The surface this binder covered had two parts: a run of strands and loops studded with arginines, and beside it a helix offering small hydrophobic patches and acidic side chains. It belonged to the DNA-binding protein YbaB from Nonomuraea, and the binder was an antibody Fv. Every structure and every effect on binding that I describe was computed, and none was measured.

The target sequence: MPFMPEMPGPPGNREAAGTPGTSETPGSREMRELMERLDAVVASARRAEERAAEWSARQFVGRADEGRIVARTDALGTLVALEIHPLSRKRLDARRLADEITAAVVMAERAATDARDELMNAPRP

The starting Fv: VH: QLQLQESGPGLVKPSETLTLTCTVSGGSIKPYNLSWVWIRQPPGKGLEWIGHIANYGQTLYNPSLKSRVTVSVDTSKNQFSLKLNSVAATDTALYYCARHDEGIVFEPKLIWGQGTLVTVSS VL: QSALTQPASVSGSPGQSITISCTGTSSDIGDDNSVSWYQQHPGKAPELMIYKVNKRPSGVSDRFSGSKSGNTASLTISGLQAEDEADYYCSSFNVFRGFVFGGGTKLTVL

This is the structural model for those sequences.
């Protein structure tokens, strides 16, 4: 595990040396408290990175033709997948098929936009 | 934590309509990319997906049940419901509600409710 | 008329390892699809044992493991114990057909 060198004690007179009932010196207590703060910052950063990765990996779904046409976008609304059931290809002429595909894609883009807007307006701690 | 609880009648007569409600607590039914699922299990038999409802009211139903099934959401009550028309003895089953996260590609992970037994009998 | 095929039953003695198979089409269980496994004791709701083919949720024993090769997923239970006696279901999600479950496998501990 990485070694963290002990910080030189701050100049000046902090409050008295270790309190009665503990064996910890003021410098040792200060180092322990610093390490605890660093751990909390690292944990918070790690959680933020995890949430960002989860958001960037999510996809948004739109459906048309009774679920036989499914579009997926990424979090930016960019189309990343389009799945068309063979029955849609058989039953719909080219114009209707294009309309249904467009409907599925627009819905996926709407879902991505709505989710982004919800995230941007969510309360912050 | 997130909990789902089914409610509805335990006994329904043949040819009548079964209505079940799932109450969601510890989370909102509104978040994007979630779908709300009904699954059933006849006594001594396997699990059967009934249908689900996703964003903007989009539904998908098991083709074998599609003509008789409606799933709906009431966001003001944080609930979703199953309506199954013209029930018969073969609709006797343990009914589960569940949550699915559609934002994770092809993930079948479900968060299940407690289950409620419905008997169809005269 | 299960889209995923599982053996109807398997059995093993305490301490043994057993494997339950789950086979489907490429669109139901192929390389891109995730697979989940559920354990169900009599009178209880299914409980998730494996997700994303081989991941265990917190609280699930490391005696449970999963794998997938081609269109077949497998659940392996090592060090078989009496409480492992239950029904086991595999599941996947088909974009057009919705949730797909295997027919279930009854595990008997001898």
């Amino acid at each position: 595990m990485p070694f963290m060198p002990e910080m030189p004690g701050p100049p000046g007179n902090r409050e008295a040396a270790g309190t009665p009932g503990t064996s910890e010196t003021p410098g040792s207590r200060e180092m322990r408290e610093l390490m605890e703060r660093l751990d909390a910052v690292v944990a918070s950063a790690r959680r933020a990175e995890e949430r960002a990765a989860e958001w960037s990996a999510r996809q948004f779904v739109g459906r048309a033709d009774e679920g036989r046409i499914v579009a997926r976008t990424d979090a930016l609304g960019t189309l990343v997948a389009l799945e068309i059931h063979p029955l849609s290809r058989k039953r719909l002429d080219a114009r209707r098929l294009a309309d249904e595909i467009t409907a599925a894609v627009v819905m996926a883009e709407r879902a991505a936009t709505d989710a982004r807007d919800e995230l941007m307006n969510a309360p912050r701690p | 934590q997130l909990q789902l609880q089914e409610s509805g009648p335990g006994l329904v007569k043949p040819s009548e309509t079964l209505t079940l409600t799932c109450t969601v607590s510890g989370g909102s039914i509104k978040p994007y990319n979630l779908s709300w699922v009904w699954i059933r299990q006849p006594p001594g038999k396997g699990l059967e997906w009934i249908g689900h409802i996703a964003n903007y009211g989009q539904t998908l139903y098991n083709p074998s049940l599609k003509s008789r099934v409606t799933v709906s959401v009431d966001t003001s009550k944080n609930q979703f419901s199953l309506k199954l028309n013209s029930v018969a003895a073969t609709d006797t089953a343990l009914y589960y509600c569940a949550r699915h996260d559609e934002g994770i590609v092809f993930e079948p992970k479900l968060i299940w409710g407690q289950g409620t037994l419905v008997t169809v009998s005269s | 008329q299960s889209a995923l095929t599982q053996p109807a039953s398997v059995s093993g003695s305490p301490g043994q390892s057993i494997t339950i198979s789950c086979t489907g089409t490429s669109s139901d269980i192929g390389d891109d699809n995730s697979v989940s496994w559920y354990q169900q004791h009599p009178g209880k709701a299914p409980e998730l044992m494996i997700y994303k083919v081989n991941k265990r949720p917190s609280g699930v024993s490391d005696r449970f493991s999963g794998s997938k090769s081609g269109n077949t997923a497998s659940l392996t239970i090592s060090g078989l114990q009496a409480e492992d006696e239950a029904d086991y279901y595999c599941s996947s999600f088909n974009v057009f057909r919705g949730f797909v479950f295997g027919g279930g496998t009854k595990l008997t501990v001898l």

I label binder residues VH or VL, numbered sequentially along each chain rather than by an antibody scheme. Residues without a label are the target's.

In the starting model, our first baseline, VH Y32 and VH Y56 lay against the helix. VH D101 and VH E102 formed salt bridges with R58 and R63, and VH G103 paired backbone to backbone with Q59. VL V95 and VL F96 covered the strands around V70 and E83.

The first candidate carried VH F106I, and its complex was predicted to form about as readily as the baseline's. The phenylalanine had only grazed E83, and the isoleucine only grazed R72. Nearby, VH N55 gained a hydrogen bond to the V61 backbone while VH N33 lost one to the Q59 backbone, perhaps an even trade. The baseline stayed.

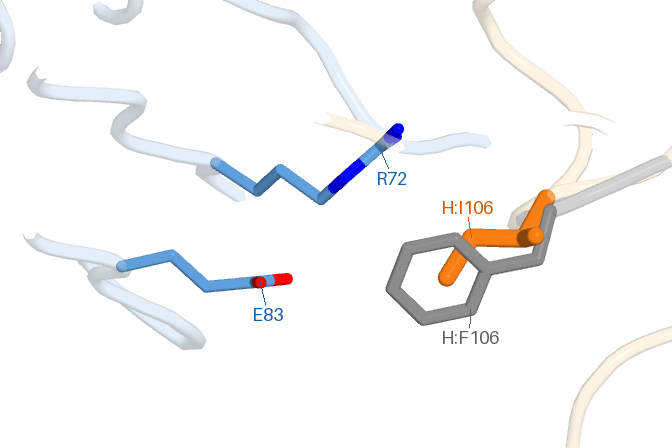
VH F106I near R72 and E83, with the old side chain gray, the new one orange and target residues blue. Only one of the repeated predictions is pictured each time, with dashes for its possible hydrogen bonds; the text follows the consensus of the predictions, so the two can differ.

VH Y56N+Q58Y weakened predicted binding. VH Y56 had rested against M107, R110 and A111 and hydrogen-bonded to D114, whereas asparagine scarcely reached V61 and M107. The new VH Y58 lay against R63 and A64 but lacked the glutamine's hydrogen bond to the R63 backbone. Either loss could have mattered, and the pair was dropped.

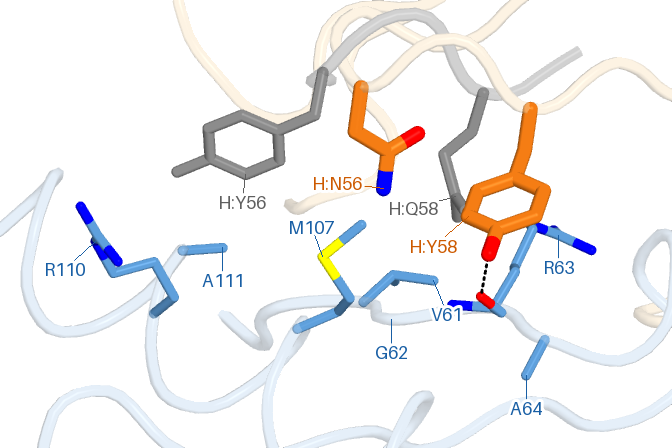
VH Y56N+Q58Y, with V61 through A64, M107, R110 and A111.

With VH N33E+Y56R, the modelled binder held the target less firmly. The glutamate kept contact with F60 and exchanged a hydrogen bond to the Q59 backbone for a salt bridge with R58. The arginine, however, found no lasting partner on the helix, where R110 may have repelled it. Neither change was kept.

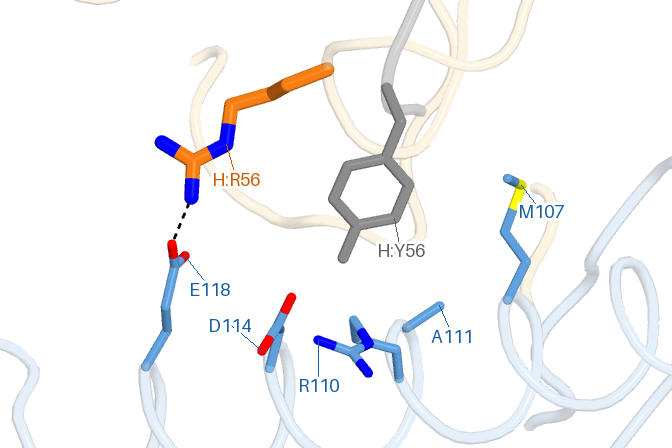
VH Y56R beside M107, R110, A111, D114 and E118.

Taken alone, VH L34I gave a variant expected to bind more tightly than the baseline. Neither side chain made steady contact with the target, so I suspect the effect came through the shape of CDR-H1. VH K30 gained packing and a salt bridge with E118, and VH Y32 reached A111, although the hydrogen bonds from VH N33 to Q59 and VH E102 to R72 disappeared. This became the baseline.

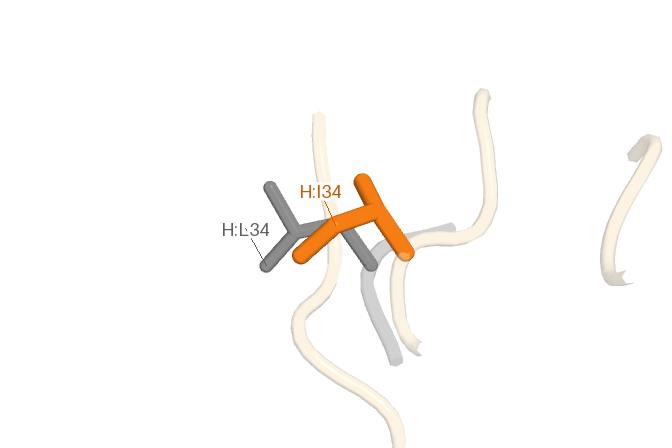
VH L34I, with no target residue close enough to draw.

Honestly, the VH N33S+S35L mutant looked like an improvement in the calculation. The asparagine had leaned on F60, while the smaller serine hydrogen-bonded to the V61 backbone, a natural job for a short hydroxyl beside a strand. VH position 35 went from no steady contact to brushing R63. VH E102 settled against V61 and recovered its bond to R72, while VH K30 and VH Y32 lost some contact with E118. Both changes went forward, with the credit undivided.

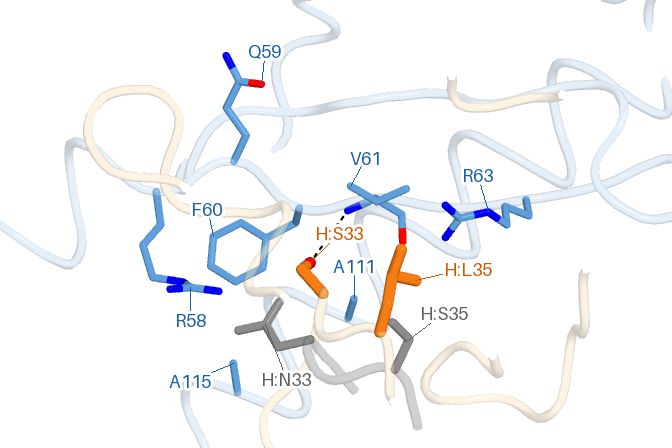
VH N33S+S35L, with R58 through V61, R63, A111 and A115.

For VH P31S+N55D, there was reason to expect stronger binding. VH position 31 had no steady contact before or after, and the new aspartate merely skimmed V61 and A111, where the asparagine had made no lasting contact. Replacing a proline can relax a loop, but the contacts did not explain this gain. The pair joined the baseline.

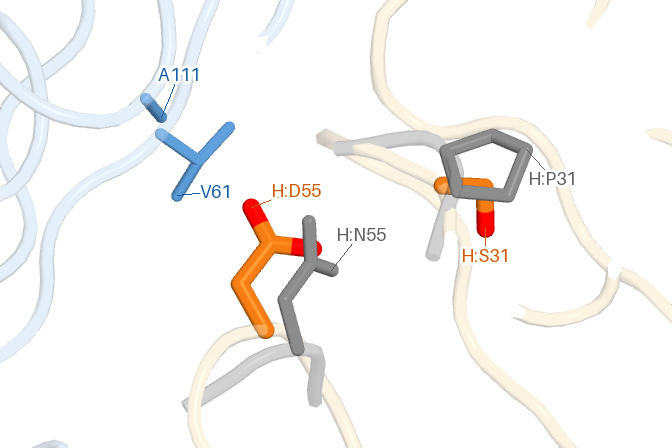
VH P31S+N55D, with V61 and A111.

When the binder underwent VL D31G, its complex was predicted to form about as readily as before. Neither residue engaged the target from this spot in CDR-L1, so the charge appeared dispensable. The baseline kept its aspartate.

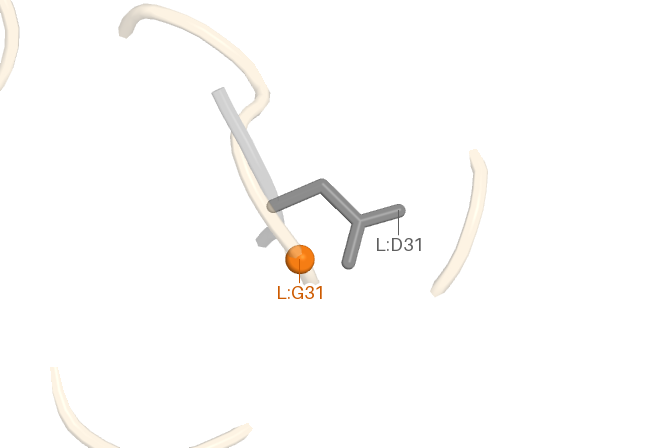
VL D31G, with no target residue near enough to show.

VH G103V + VL F96N greatly weakened predicted binding. The glycine had paired with the Q59 backbone, and the phenylalanine had spread across R68, V70, E83, I84 and H85. The candidate could not be placed reliably on the target, so its contacts were unknown. A branched valine may have disrupted the close backbone approach, and asparagine offered less surface than the ring. Both were discarded.

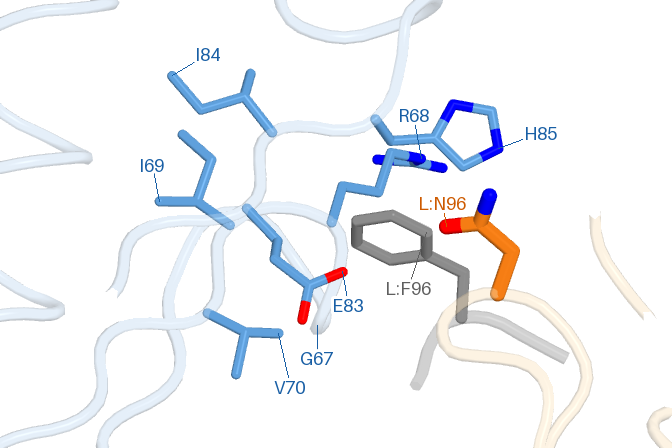
VL F96N laid onto the earlier design's pose, among G67 through V70 and E83 through H85.

With VH D55S, the binder held the target less firmly in the model. The aspartate's faint contact with V61 and A111 vanished. VH Y32 lost its backbone hydrogen bond to R58 and its contact with A111, VH S33 swapped a bond to Q59 for one to R58, and VH Q58 picked up M107. I infer that the aspartate, which stayed, helped position the neighbouring loop.

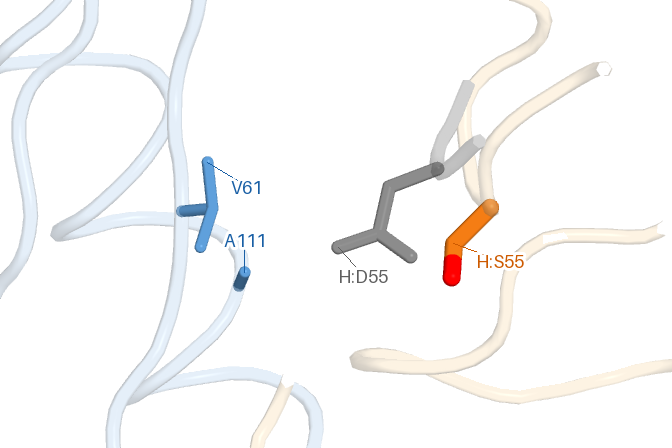
VH D55S near V61 and A111.

Taken as a pair, VL V95N+F96Q gave a variant expected to bind about as tightly as the baseline. The asparagine kept the valine's contact with V70 and added a hydrogen bond to R63. The glutamine gave up much of the ring's footprint, but lay against G67 and R68 and bonded to the G67 backbone. VH Y56 also gained hydrogen bonds to the helix backbone. New polar contacts apparently offset the lost packing, and the baseline stood.

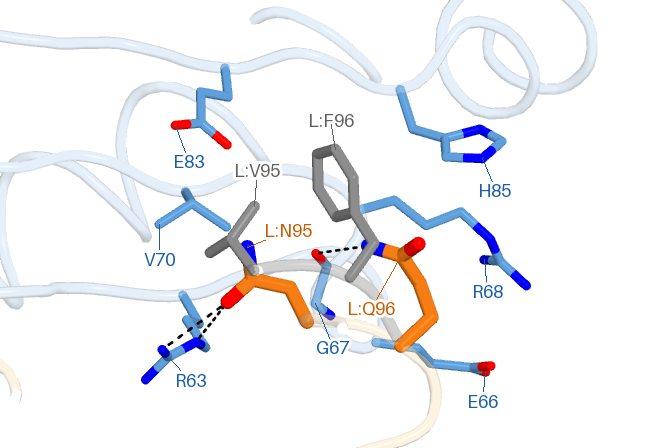
VL V95N+F96Q, with R63, G67, R68, V70, E83 and H85.

Frankly, the VH H100F + VL D32N mutant looked like a wash in the prediction. Neither position made steady contact with the target before or after, which fitted that result. Neither change was carried forward.

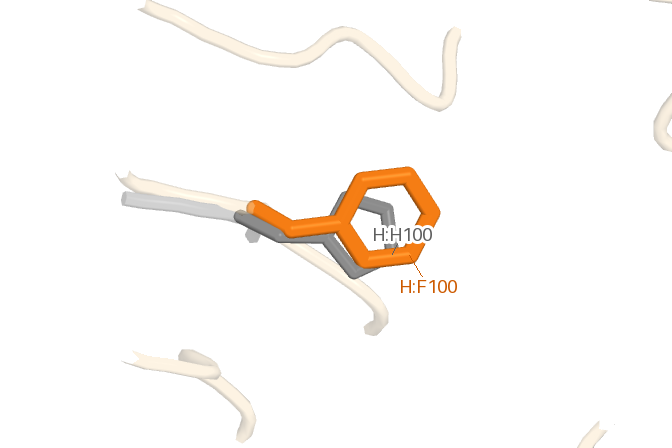
VH H100F, with no target residue within drawing range.

For VH Y56I+G103E, there was reason to expect much weaker binding. The isoleucine kept none of the tyrosine's helix contacts. The glutamate formed a salt bridge with R58, but the glycine's backbone bond to Q59 was gone, and both VH D101 and VH Y32 lost their bonds to R58. The new acid seemed to displace the arginine's existing partners, and the candidate was set aside.

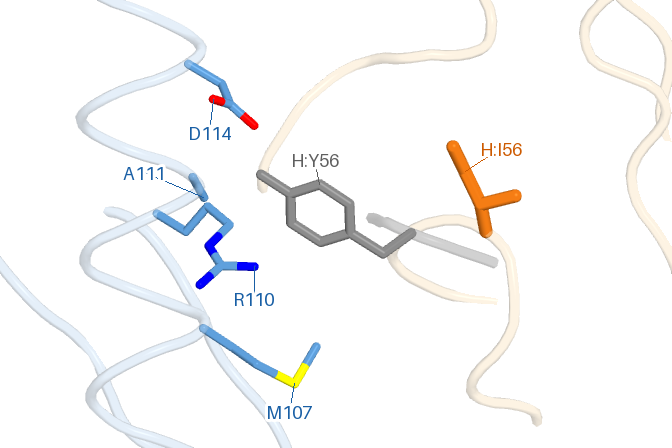
VH Y56I beside M107, R110, A111 and D114.

When the binder underwent VH K30R+Y56P, its complex was predicted to form less readily. Despite having the same charge, the arginine did not reproduce the lysine's packing and salt bridge with E118. The proline retained only M107, lacking the tyrosine's reach and its hydroxyl for D114. Both changes cost contact with the helix, and neither was kept.

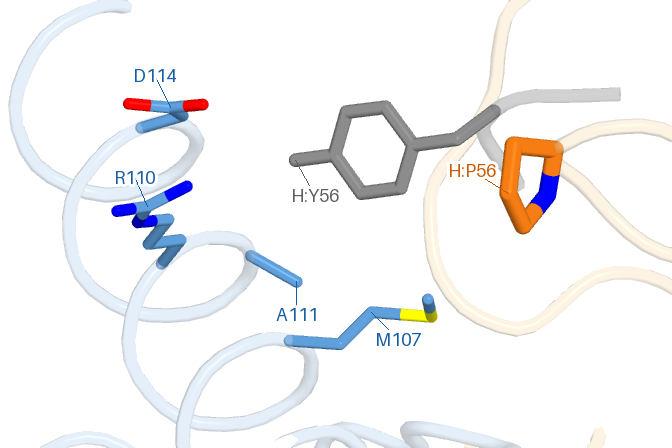
VH Y56P, with M107, R110, A111 and D114.

VH D101Q + VL F96W sharply weakened computed binding, and no trustworthy arrangement of the complex emerged. A neutral glutamine could not replace the aspartate's salt bridge with R58, and tryptophan may have been too bulky for the phenylalanine's place between R68 and H85. The two effects could not be separated, and the baseline remained.

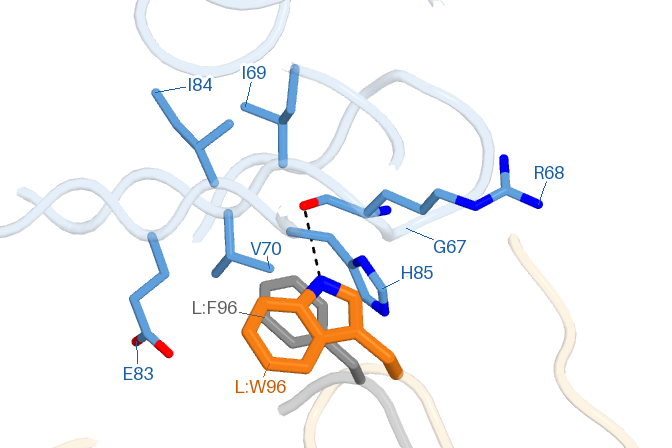
VL F96W among G67 through V70 and E83 through H85.

With VH S33Y+E102G, the binder was predicted to hold the target far less firmly. The serine had bonded to the backbones of Q59 and V61, and the glutamate had engaged V61, R63 and R72. The model gave no dependable placement, so I can only suggest that tyrosine crowded the strand, or that glycine removed an anchoring charge and loosened CDR-H3. The pair was dropped.

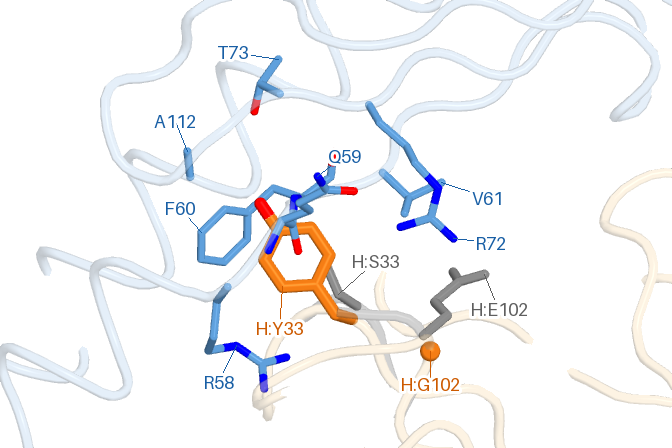
VH S33Y+E102G laid onto the earlier design's pose, near R58 through V61 and R72.

Taken together, VH S33E+D101W gave a variant expected to bind far less tightly than the baseline. Its position on the target was again uncertain. The changes removed both the small hydroxyl that had bonded to the target's backbone and the aspartate that had paired with R58. An acid at VH position 33 had reached R58 earlier, but evidently it did not rescue this candidate, and the baseline stayed.

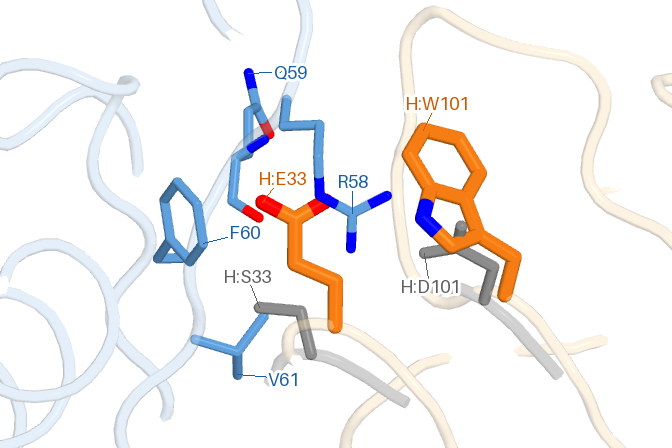
VH S33E+D101W laid onto the earlier design's pose, beside R58 through V61.

Honestly, the VH Y32G+D55H mutant looked like a long step backward in the calculation. The tyrosine had nestled among F60, A111, D114, A115 and E118, with its backbone bonded to R58, and glycine kept none of that. The histidine lost the aspartate's light touch on the target. VH S33 also lost its bond to V61, and VH Y56 slipped off R110 and A111, suggesting that these two loops supported each other. Neither change was kept.

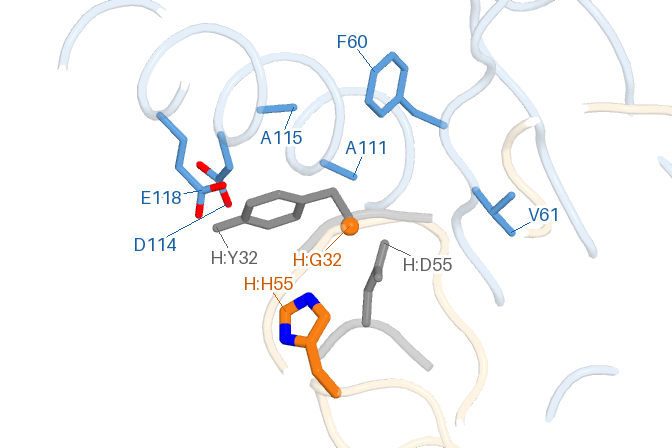
VH Y32G+D55H, with F60, V61, A111, D114, A115 and E118.

So the best design overall carried VH P31S+N33S+L34I+S35L+N55D, with VL unchanged. It was predicted to bind far better than the start, and its interface was modelled with confidence.

Its sequence: VH: QLQLQESGPGLVKPSETLTLTCTVSGGSIKSYSILWVWIRQPPGKGLEWIGHIADYGQTLYNPSLKSRVTVSVDTSKNQFSLKLNSVAATDTALYYCARHDEGIVFEPKLIWGQGTLVTVSS VL: QSALTQPASVSGSPGQSITISCTGTSSDIGDDNSVSWYQQHPGKAPELMIYKVNKRPSGVSDRFSGSKSGNTASLTISGLQAEDEADYYCSSFNVFRGFVFGGGTKLTVL

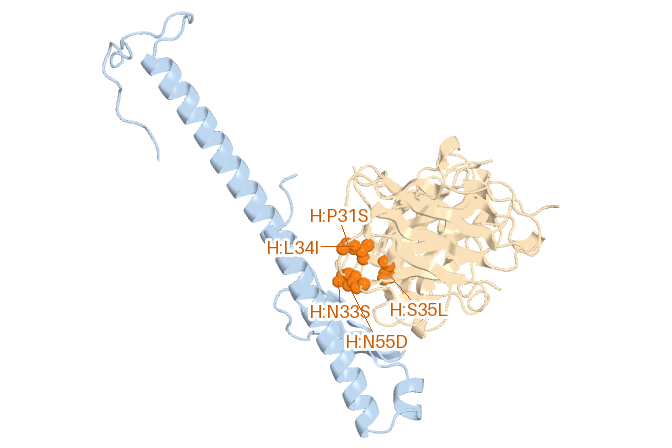
The whole final complex, with the target pale blue, the binder pale orange and side chains that differ from the start as orange spheres.

What, then, did this target want from a binder? Along the helix, the predictions favored tyrosines at VH 32 and VH 56, with a lysine at VH 30 facing E118. Along the strands and their adjoining loop, they favored acids at VH 101 and VH 102 for R58 and R63, and small residues, VH S33 and VH G103, that could bond to the target's backbone. Those preferences came from paired changes, so each is an inference.

Behind those contacts, the predictions favored VH I34 over leucine and VH D55 over serine, each tested alone, while VH S31 and VH L35 arrived only in favorable pairs. Residues that hardly met the target could therefore still matter. VL 95 and VL 96 accepted either the original hydrophobic pair or a hydrogen-bonding asparagine and glutamine.

The designs the predictions disfavored replaced either helix-facing tyrosine, removed a CDR-H3 acid, or put a larger side chain at VH 33 or VH 103, even when that brought a new salt bridge.